Designing an antibody against an archaeal nucleotidyl transferase domain

Our target was a polymerase nucleotidyl transferase domain-containing protein from Thermococcus barophilus, and our binder was an antibody Fv.

Target sequence: MLEEVKRIILEESSKLGITVENVILFGSRARGNYRKDSDWDILIIVKEPLSRTEYRELWRRIYEKVELPADILIVSKKDFEKLKGLKGYVYYYASKEGVKI

Starting binder: VH: EVKLVESGGGLVQPGGSLSLSCAASGFRFGIATMTWVRQPPGKALEWLALISNLTPEVTTEYSASVKGRFTISRDNSQSILYLQMNALRAEDSATYYCTRVKIPFGLPNYWGQGTTLTVSS VL: DIQMTQSPASLSVSVGETVTITCRATKNIRKDLAWYQQKQGRSPQLLVYAASRLADGVPSRFSGSGSGTQFSLRINSLQSEDFGNYYCQHYYDYPTTFGGGTKLEIK

Co-folded model of the target and the binder:
Amino acid sequence: MLEEVKRIILEESSKLGITVENVILFGSRARGNYRKDSDWDILIIVKEPLSRTEYRELWRRIYEKVELPADILIVSKKDFEKLKGLKGYVYYYASKEGVKI
Amino acid sequence: EVKLVESGGGLVQPGGSLSLSCAASGFRFGIATMTWVRQPPGKALEWLALISNLTPEVTTEYSASVKGRFTISRDNSQSILYLQMNALRAEDSATYYCTRVKIPFGLPNYWGQGTTLTVSS
Amino acid sequence: DIQMTQSPASLSVSVGETVTITCRATKNIRKDLAWYQQKQGRSPQLLVYAASRLADGVPSRFSGSGSGTQFSLRINSLQSEDFGNYYCQHYYDYPTTFGGGTKLEIK
């Protein structure tokens, strides 16, 4: 299930020349306090910042192939490291509760 | 349970201003992408604005019909979404919906019950 | 801007029938197409996204298909709770626009 999601992420990123550093599951599914209908919160950390066009294209390719009800976010390594300590950003919660997959 | 409750609608004269709010609960508001969508009586849905809190630069997008007149904003500490509406016109009369999007490009999947704005002279 | 042309504007049908609603985009939007149901006096509810994926809790009698510029929503074995308005929406780029709607009425 999550193995297939990771495979799709790595494959589609590679086709676009985008290097993935990590894939993190966070949110209620990572905490174990989810409802049956809860989305899968997935954070993809990429090596280099993406342009808006690159972001939308990668996101679309992954979303079209992933069969889980997933909320997919993509962030550069630089922005993740900058923001992971700040409670106003999703990256704080991903860093505190996230599970590498 | 995701819950979105709009308020602040009413009757306003042309050229007037009004601020809508949307109280959110049941999800982590600060990481959600939120939108406003309106529906004039008996007409189709129209997307208006989107706000995302993914970077230090808060990303907003507006439809051409409201750009420059409407401002979307959020208070993450209170879990409230806002729409400030200025220079109101008769064609702005509609039910206004607060939405949480499933897909970051503005696809609503959770909707409030709506609040109604009437602009008439 | 990308425009969505939805047809038919209305249908009058009986419970148990199968209906198909179509949506056409003015530009190739790949599979970035959603369908919503809106009952009288209620807010819209997401039925289908990514052209063919059912939202959670949506009965399997609903199905979406299409890609590019041509899309369809099919409702098999129509139930009494299925009457209402239906809208398509693209989310390929901003602004995200809706079709004009289809009113599904009981015959």
């Amino acid at each position: 299930m999550l193995e297939e999601v990771k495979r799709i992420i790595l494959e589609e990123s590679s086709k676009l020349g985008i290097t993935v550093e990590n894939v993190i599951l966070f949110g209620s599914r990572a905490r174990g306090n989810y409802r049956k209908d809860s989305d899968w919160d997935i954070l993809i950390i990429v090596k280099e910042p993406l342009s808006r066009t690159e972001y939308r294209e990668l996101w679309r390719r992954i979303y079209e192939k992933v069969e889980l009800p997933a909320d997919i976010l993509i962030v550069s390594k630089k922005d993740f490291e900058k923001l992971k300590g700040l409670k106003g950003y999703v990256y704080y919660y991903a860093s505190k509760e996230g599970v590498k997959i | 349970e995701v819950k979105l409750v709009e308020s602040g609608g009413g009757l306003v004269q042309p050229g007037g201003s009004l601020s809508l709010s949307c109280a959110a609960s049941g999800f982590r508001f600060g990481i959600a992408t939120m939108t406003w969508v309106r529906q004039p009586p008996g007409k189709a849905l129209e997307w208006l604005a989107l706000i995302s809190n993914l970077t230090p630069e808060v990303t907003t997008e507006y439809s051409a019909s409201v750009k420059g007149r409407f401002t979307i904003s959020r208070d993450n500490s209170q879990s409230i979404l806002y729409l400030q509406m200025n220079a109101l016109r008769a064609e702005d009369s509609a039910t206004y919906y607060c939405t949480r999007v499933k897909i970051p490009f503005g696809l609503p999947n959770y909707w409030g019950q709506g609040t109604t704005l009437t602009v008439s002279s | 801007d990308i425009q969505m042309t939805q047809s038919p504007a209305s249908l009058s049908v009986s419970v148990g029938e199968t209906v198909t609603i179509t949506c056409r985009a003015t530009k190739n939007i790949r599979k970035d197409l959603a369908w919503y149901q809106q009952k009288q006096g209620r807010s819209p509810q997401l039925l289908v996204y990514a052209a063919s994926r059912l939202a959670d809790g949506v009965p399997s009698r609903f199905s979406g298909s299409g890609s590019g510029t041509q899309f369809s929503l099919r409702i098999n074995s129509l139930q009494s709770e299925d009457f209402g308005n239906y809208y398509c929406q693209h989310y390929y780029d901003y602004p995200t626009t809706f079709g004009g709607g289809t009113k599904l009425e009981i015959k």

The site spanned a helix bearing Arg56, Trp59, Arg60, Tyr63 and Glu64, a loop carrying Asp39, and a patch around Leu73, Gly88, Val90 and Tyr93. H: and L: mark the binder's heavy and light chains, each numbered sequentially; unprefixed residues are the target's. All structures and binding effects came from computation, not experiment. Each variant was built from, and compared with, the best design so far, the parent.

1. We began with H:I103S, predicted to make the antibody bind no differently. In CDR-H3, isoleucine had rested against Tyr63, whereas serine only grazed Trp59. That hydrophobic contact seemed dispensable.

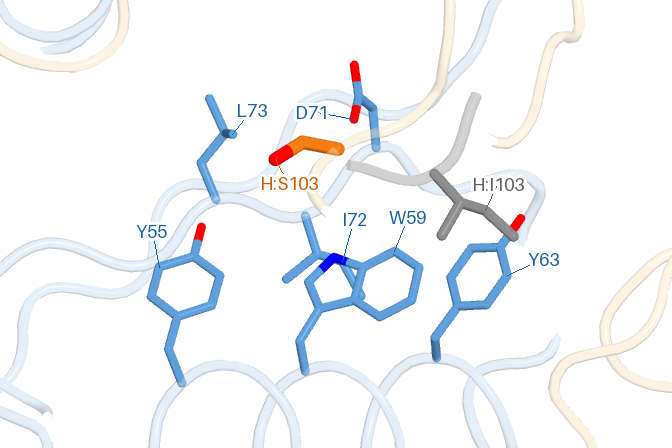
H:I103S near Trp59 and Tyr63, with the old side chain gray, the new one orange and target residues blue. Throughout, dashed lines are the polar contacts of just the one model drawn; the discussion ignores those that don't recur across predictions.

2. The binder bearing H:G30R and H:I31L performed like the parent in the model. In CDR-H1, arginine leaned on Gly88, which glycine had hardly reached, while leucine kept Val90 but lost Tyr93. Gain and loss may have cancelled.

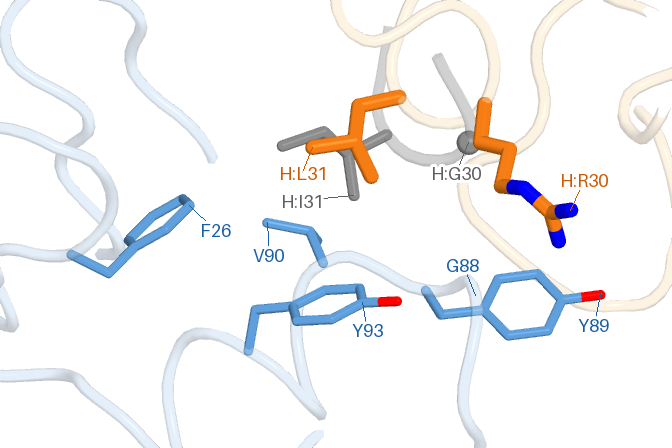
H:G30R and H:I31L beside Gly88, Val90 and Tyr93.

3. Together, H:K102R and H:F105L left predicted binding as it was. Arginine preserved the salt bridge to Asp39, touched Pro69, and hydrogen-bonded to Tyr63 and the Ala70 backbone. Leucine held Trp59 but gave up Arg56. A richer network brought no net benefit.

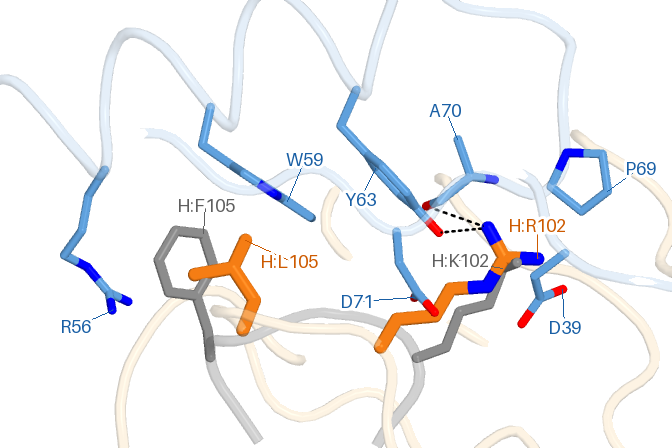
H:K102R and H:F105L with Asp39, Arg56, Trp59 and Tyr63.

4. Per the model, H:R28Q with L:D56W probably did not alter affinity. Glutamine gave up the Glu97 salt bridge and most contact with Tyr93, but removed a positive charge beside Arg31. In CDR-L2, tryptophan settled against Asp37, which aspartate had only brushed.

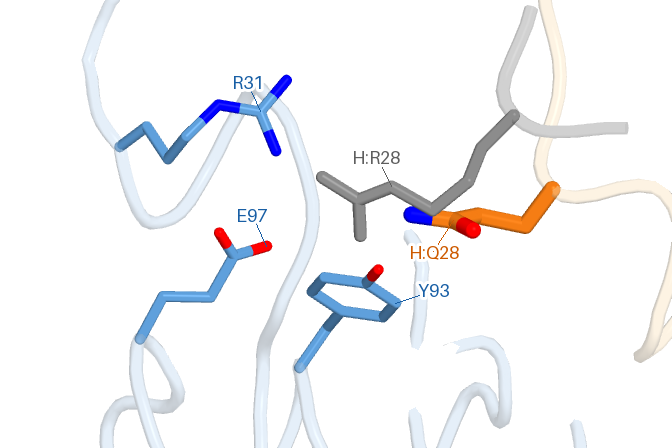
H:R28Q near Arg31, Tyr93 and Glu97.

5. With H:P104G and H:F105G in place, predicted binding was about the same as the parent's. Both original rings had lain against Trp59, and phenylalanine against Arg56 too. The glycines retained almost none of this, suggesting neither ring was essential.

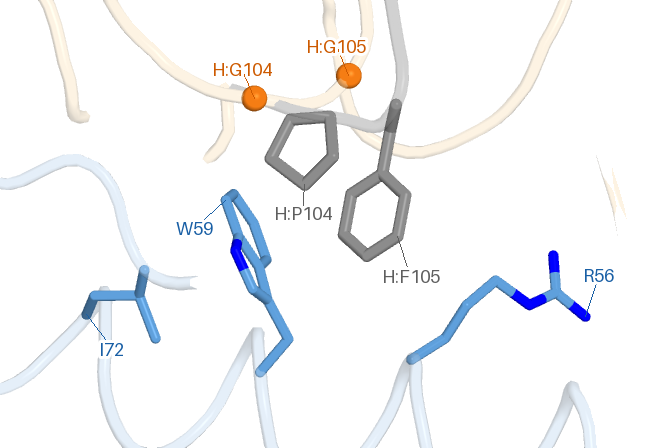
H:P104G and H:F105G opposite Arg56 and Trp59.

6. H:R100N with H:F105P was predicted to make the antibody bind worse. Asparagine lost arginine's faint contact with Asp71. Proline kept Trp59 and made a backbone hydrogen bond to Arg56, but the light chain lost hydrogen bonds to Val66 and Arg60. A constrained CDR-H3 or the missing positive charge could have been responsible.

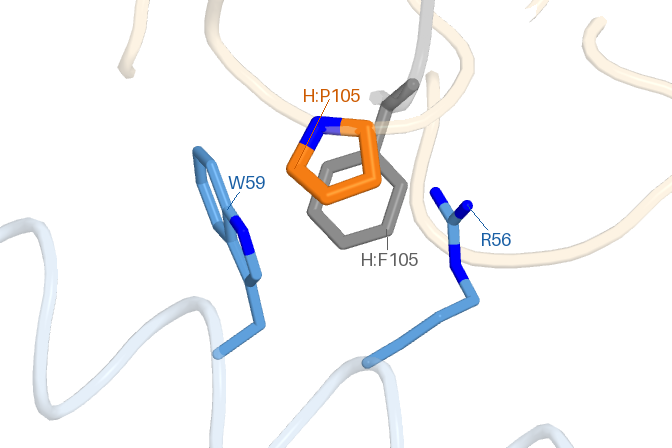
H:F105P beside Arg56 and Trp59.

7. The binder bearing H:P104A and H:F105L matched the parent's computed performance. Both replacements still met Trp59, although position 105 let go of Arg56. Smaller aliphatic groups apparently served as well as the rings.

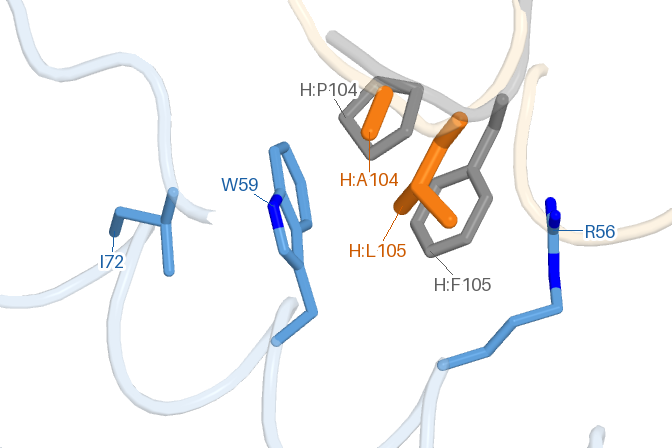
H:P104A and H:F105L with Arg56 and Trp59.

8. H:I31L and H:R100K left modelled binding unchanged. This time leucine kept both Val90 and Tyr93. Lysine, like asparagine earlier, lost the faint Asp71 contact, so that loss alone probably did not explain variant 6.

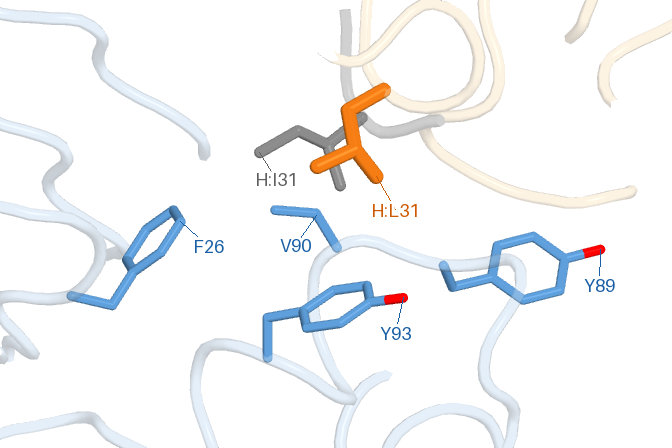
H:I31L near Val90 and Tyr93.

9. Per the model, H:G30N with H:P104G probably boosted affinity. Asparagine nestled against Gly88 and hydrogen-bonded to its backbone, a natural partner for an amide. Glycine surrendered proline's contact with Trp59 but may have freed CDR-H3. Neither mutation could be credited alone, and this variant became the parent.

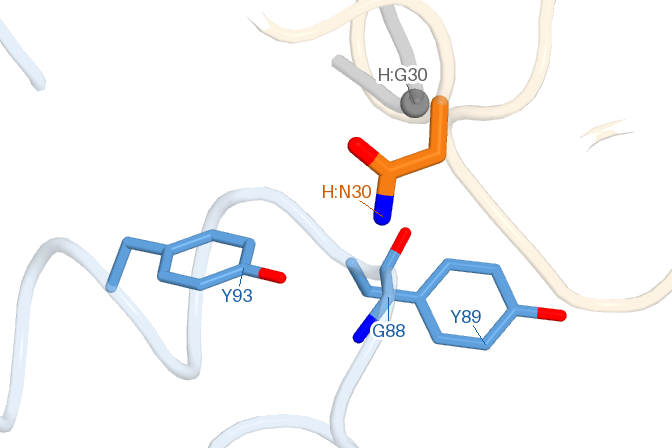
H:G30N beside Gly88, Tyr89 and Tyr93.

10. With H:P56Y and H:K102G in place, predicted binding was weaker than the parent's. Proline in CDR-H2 had fitted against Leu83 and Tyr89, and tyrosine found no lasting partner. Glycine erased lysine's light contacts around Asp39 and Asp71. Either loss may have mattered, and a new salt bridge from H:Arg100 to Asp71 did not compensate.

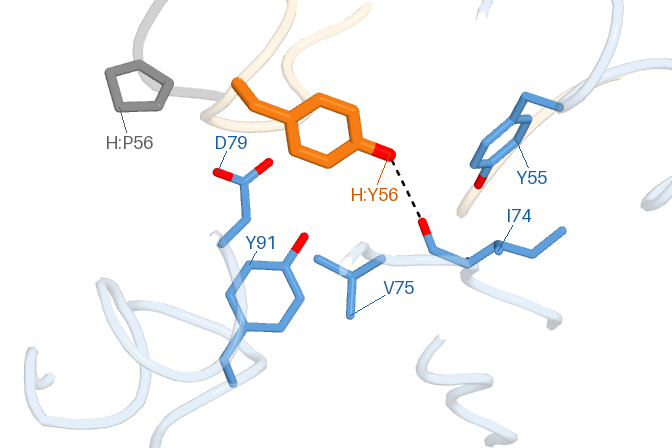
H:P56Y with Tyr55, Ile74, Asp79 and Tyr91, the old binder overlaid on the new pose.

11. H:N109R with L:D32L was predicted to make the antibody bind better. In CDR-H3, arginine turned a glancing contact with Asp39 into a salt bridge. In CDR-L1, aspartate had paired with Arg60 but sat close to the like-charged Glu64; leucine lay against both. The new ion pair, relief of repulsion, or both may have helped. Both mutations were carried forward.

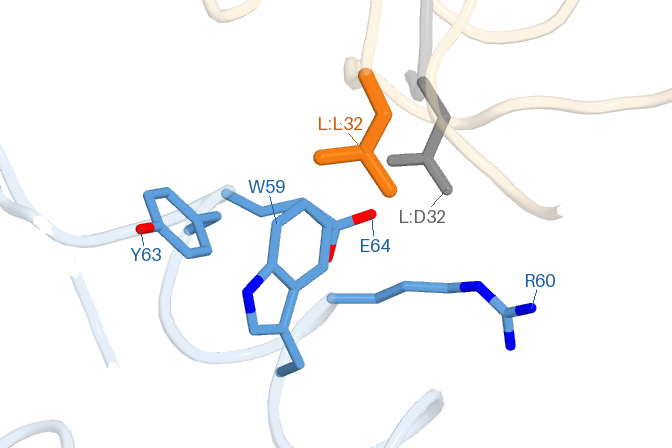
L:D32L among Trp59, Arg60, Tyr63 and Glu64.

12. The binder bearing H:N30K and L:Y92T performed like its parent in the model. Lysine exchanged asparagine's hydrogen bond, by then to the Lys87 backbone, for contact with Gly88. In CDR-L3, threonine replaced tyrosine's packing against Arg60 with a hydrogen bond and added a backbone bond to Arg56. These looked like even trades.

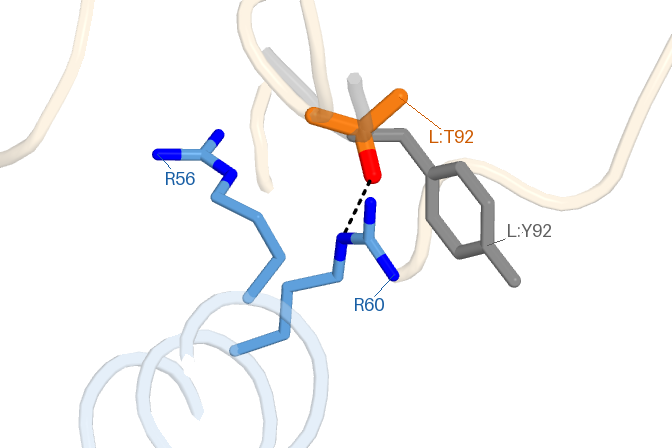
L:Y92T beside Arg56 and Arg60.

13. L:R30Y, on its own, strengthened predicted binding. This CDR-L1 arginine had formed salt bridges with Glu57 and Glu64, but crowded the positive Arg60. Tyrosine abandoned the bridges and stayed against Arg60, while L:Lys31 gained a backbone hydrogen bond to Glu64 and L:Leu32 reached Trp59. A neutral ring plausibly suited Arg60 better than another cation. This became the parent.

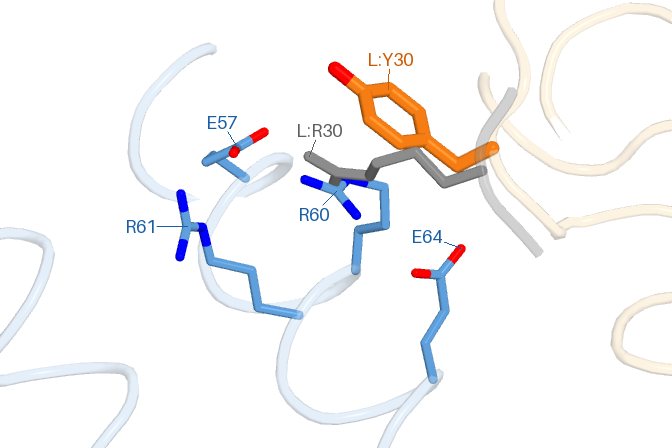
L:R30Y with Glu57, Arg60, Arg61 and Glu64.

14. Per the model, H:I103S with L:Y91F probably did not change affinity. Isoleucine by now lay against Phe26, Asp71 and Val90; serine lost that packing but kept the backbone bond to Asp71 and added a side-chain one. In CDR-L3, phenylalanine lacked the hydroxyl that had bonded to Tyr63, but stayed against that ring and reached Trp59 and Arg56.

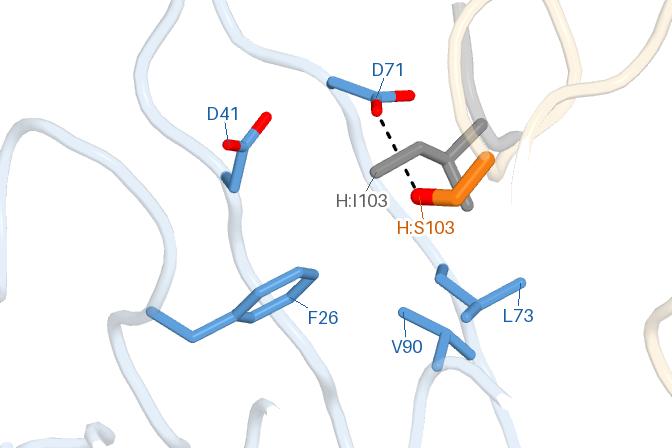
H:I103S near Phe26, Asp71 and Val90.

15. With L:Y92D in place, computed binding was about the same as the parent's. Aspartate swapped packing against Arg60 for a salt bridge, and the backbone bond to Arg56 persisted. Since tyrosine, threonine and aspartate all fared alike, the backbone may have mattered more here than the side chain.

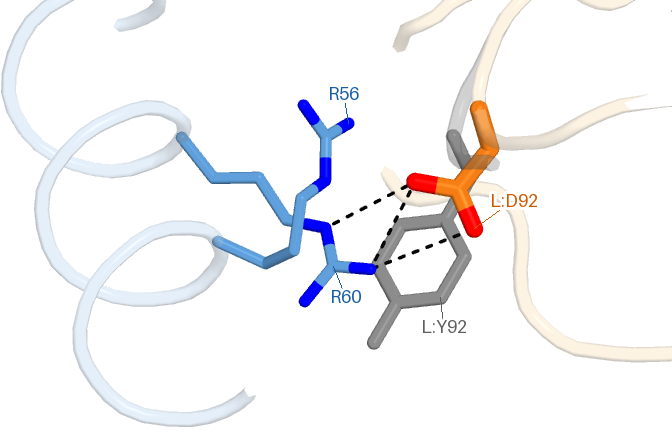
L:Y92D beside Arg56 and Arg60.

16. H:N30G with H:F105G was predicted to make the antibody bind no differently. The glycines kept only traces of contact with Gly88 and Trp59, and position 105 lost Arg56. Evidently this parent could spare the asparagine, which cautioned against crediting it alone for variant 9.

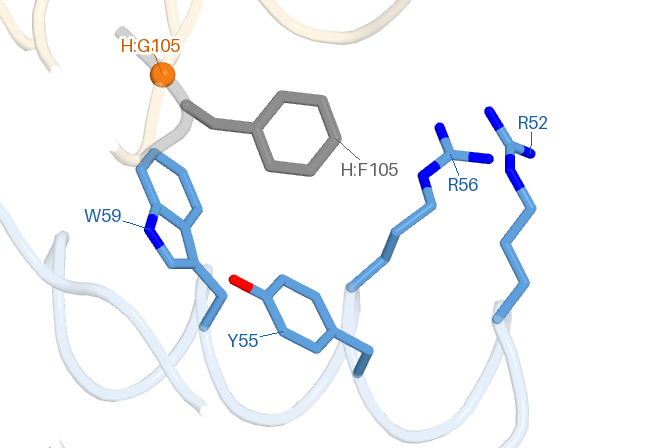
H:F105G opposite Arg56 and Trp59.

17. The binder bearing H:R28Y and L:A50N underperformed the parent in the model. Tyrosine lost arginine's hold on Tyr93 and Glu97, while asparagine in CDR-L2 pressed closer to Tyr63 than alanine had. Glutamine at H:28 had been tolerated without the Glu97 bridge, so the contacts did not clearly explain this decline.

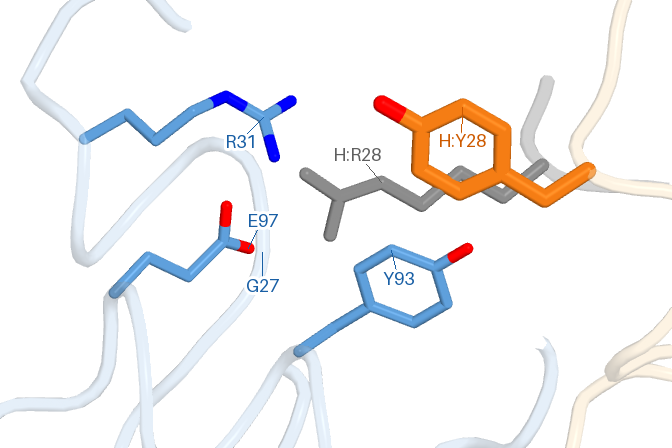
H:R28Y near Arg31, Tyr93 and Glu97.

The best design overall was variant 13, carrying H:G30N, H:P104G, H:N109R, L:D32L and L:R30Y. It was predicted to bind far better than the starting antibody, with a confidently modelled interface.

Final binder: VH: EVKLVESGGGLVQPGGSLSLSCAASGFRFNIATMTWVRQPPGKALEWLALISNLTPEVTTEYSASVKGRFTISRDNSQSILYLQMNALRAEDSATYYCTRVKIGFGLPRYWGQGTTLTVSS VL: DIQMTQSPASLSVSVGETVTITCRATKNIYKLLAWYQQKQGRSPQLLVYAASRLADGVPSRFSGSGSGTQFSLRINSLQSEDFGNYYCQHYYDYPTTFGGGTKLEIK

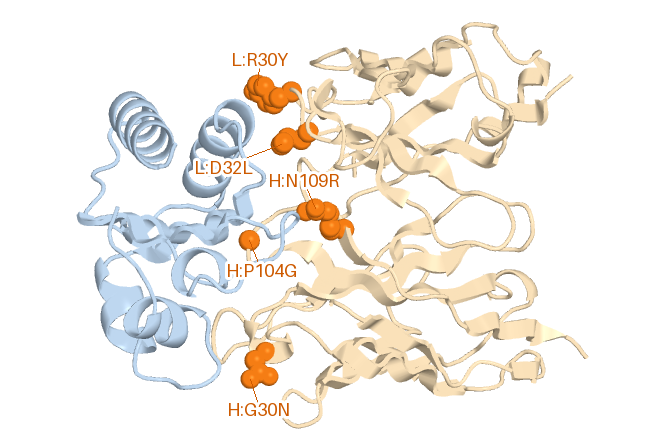
The final complex, with the target pale blue, the binder pale orange and side chains that differ from the start as orange spheres.

So what did this target want? Along its helix, the predictions favored uncharged bulk: an aromatic ring at L:30 against Arg60, the one gain traced to a single mutation, and leucine at L:32 against Trp59, Arg60 and Tyr63. They favored that leucine together with arginine at H:109 facing Asp39, and a small amide at H:30 together with glycine at H:104, whose backbone ultimately bonded to Asp71.

The rest of the modelled interface relied on nonpolar H:Ile31, H:Leu54 and H:Pro56 over Leu73, Leu83, Tyr89, Val90 and Tyr93, on L:Arg53 bonding to the Glu64 and Val66 backbone, and on L:Asp93 pairing with Arg52. H:103, H:105 and L:92 accepted varied side chains.

The predictions argued against charges at L:30 and L:32 that paired with one helix residue while repelling its neighbor. They also disfavored H:R100N with H:F105P, H:P56Y with H:K102G, and H:R28Y with L:A50N, though each was judged only as a pair.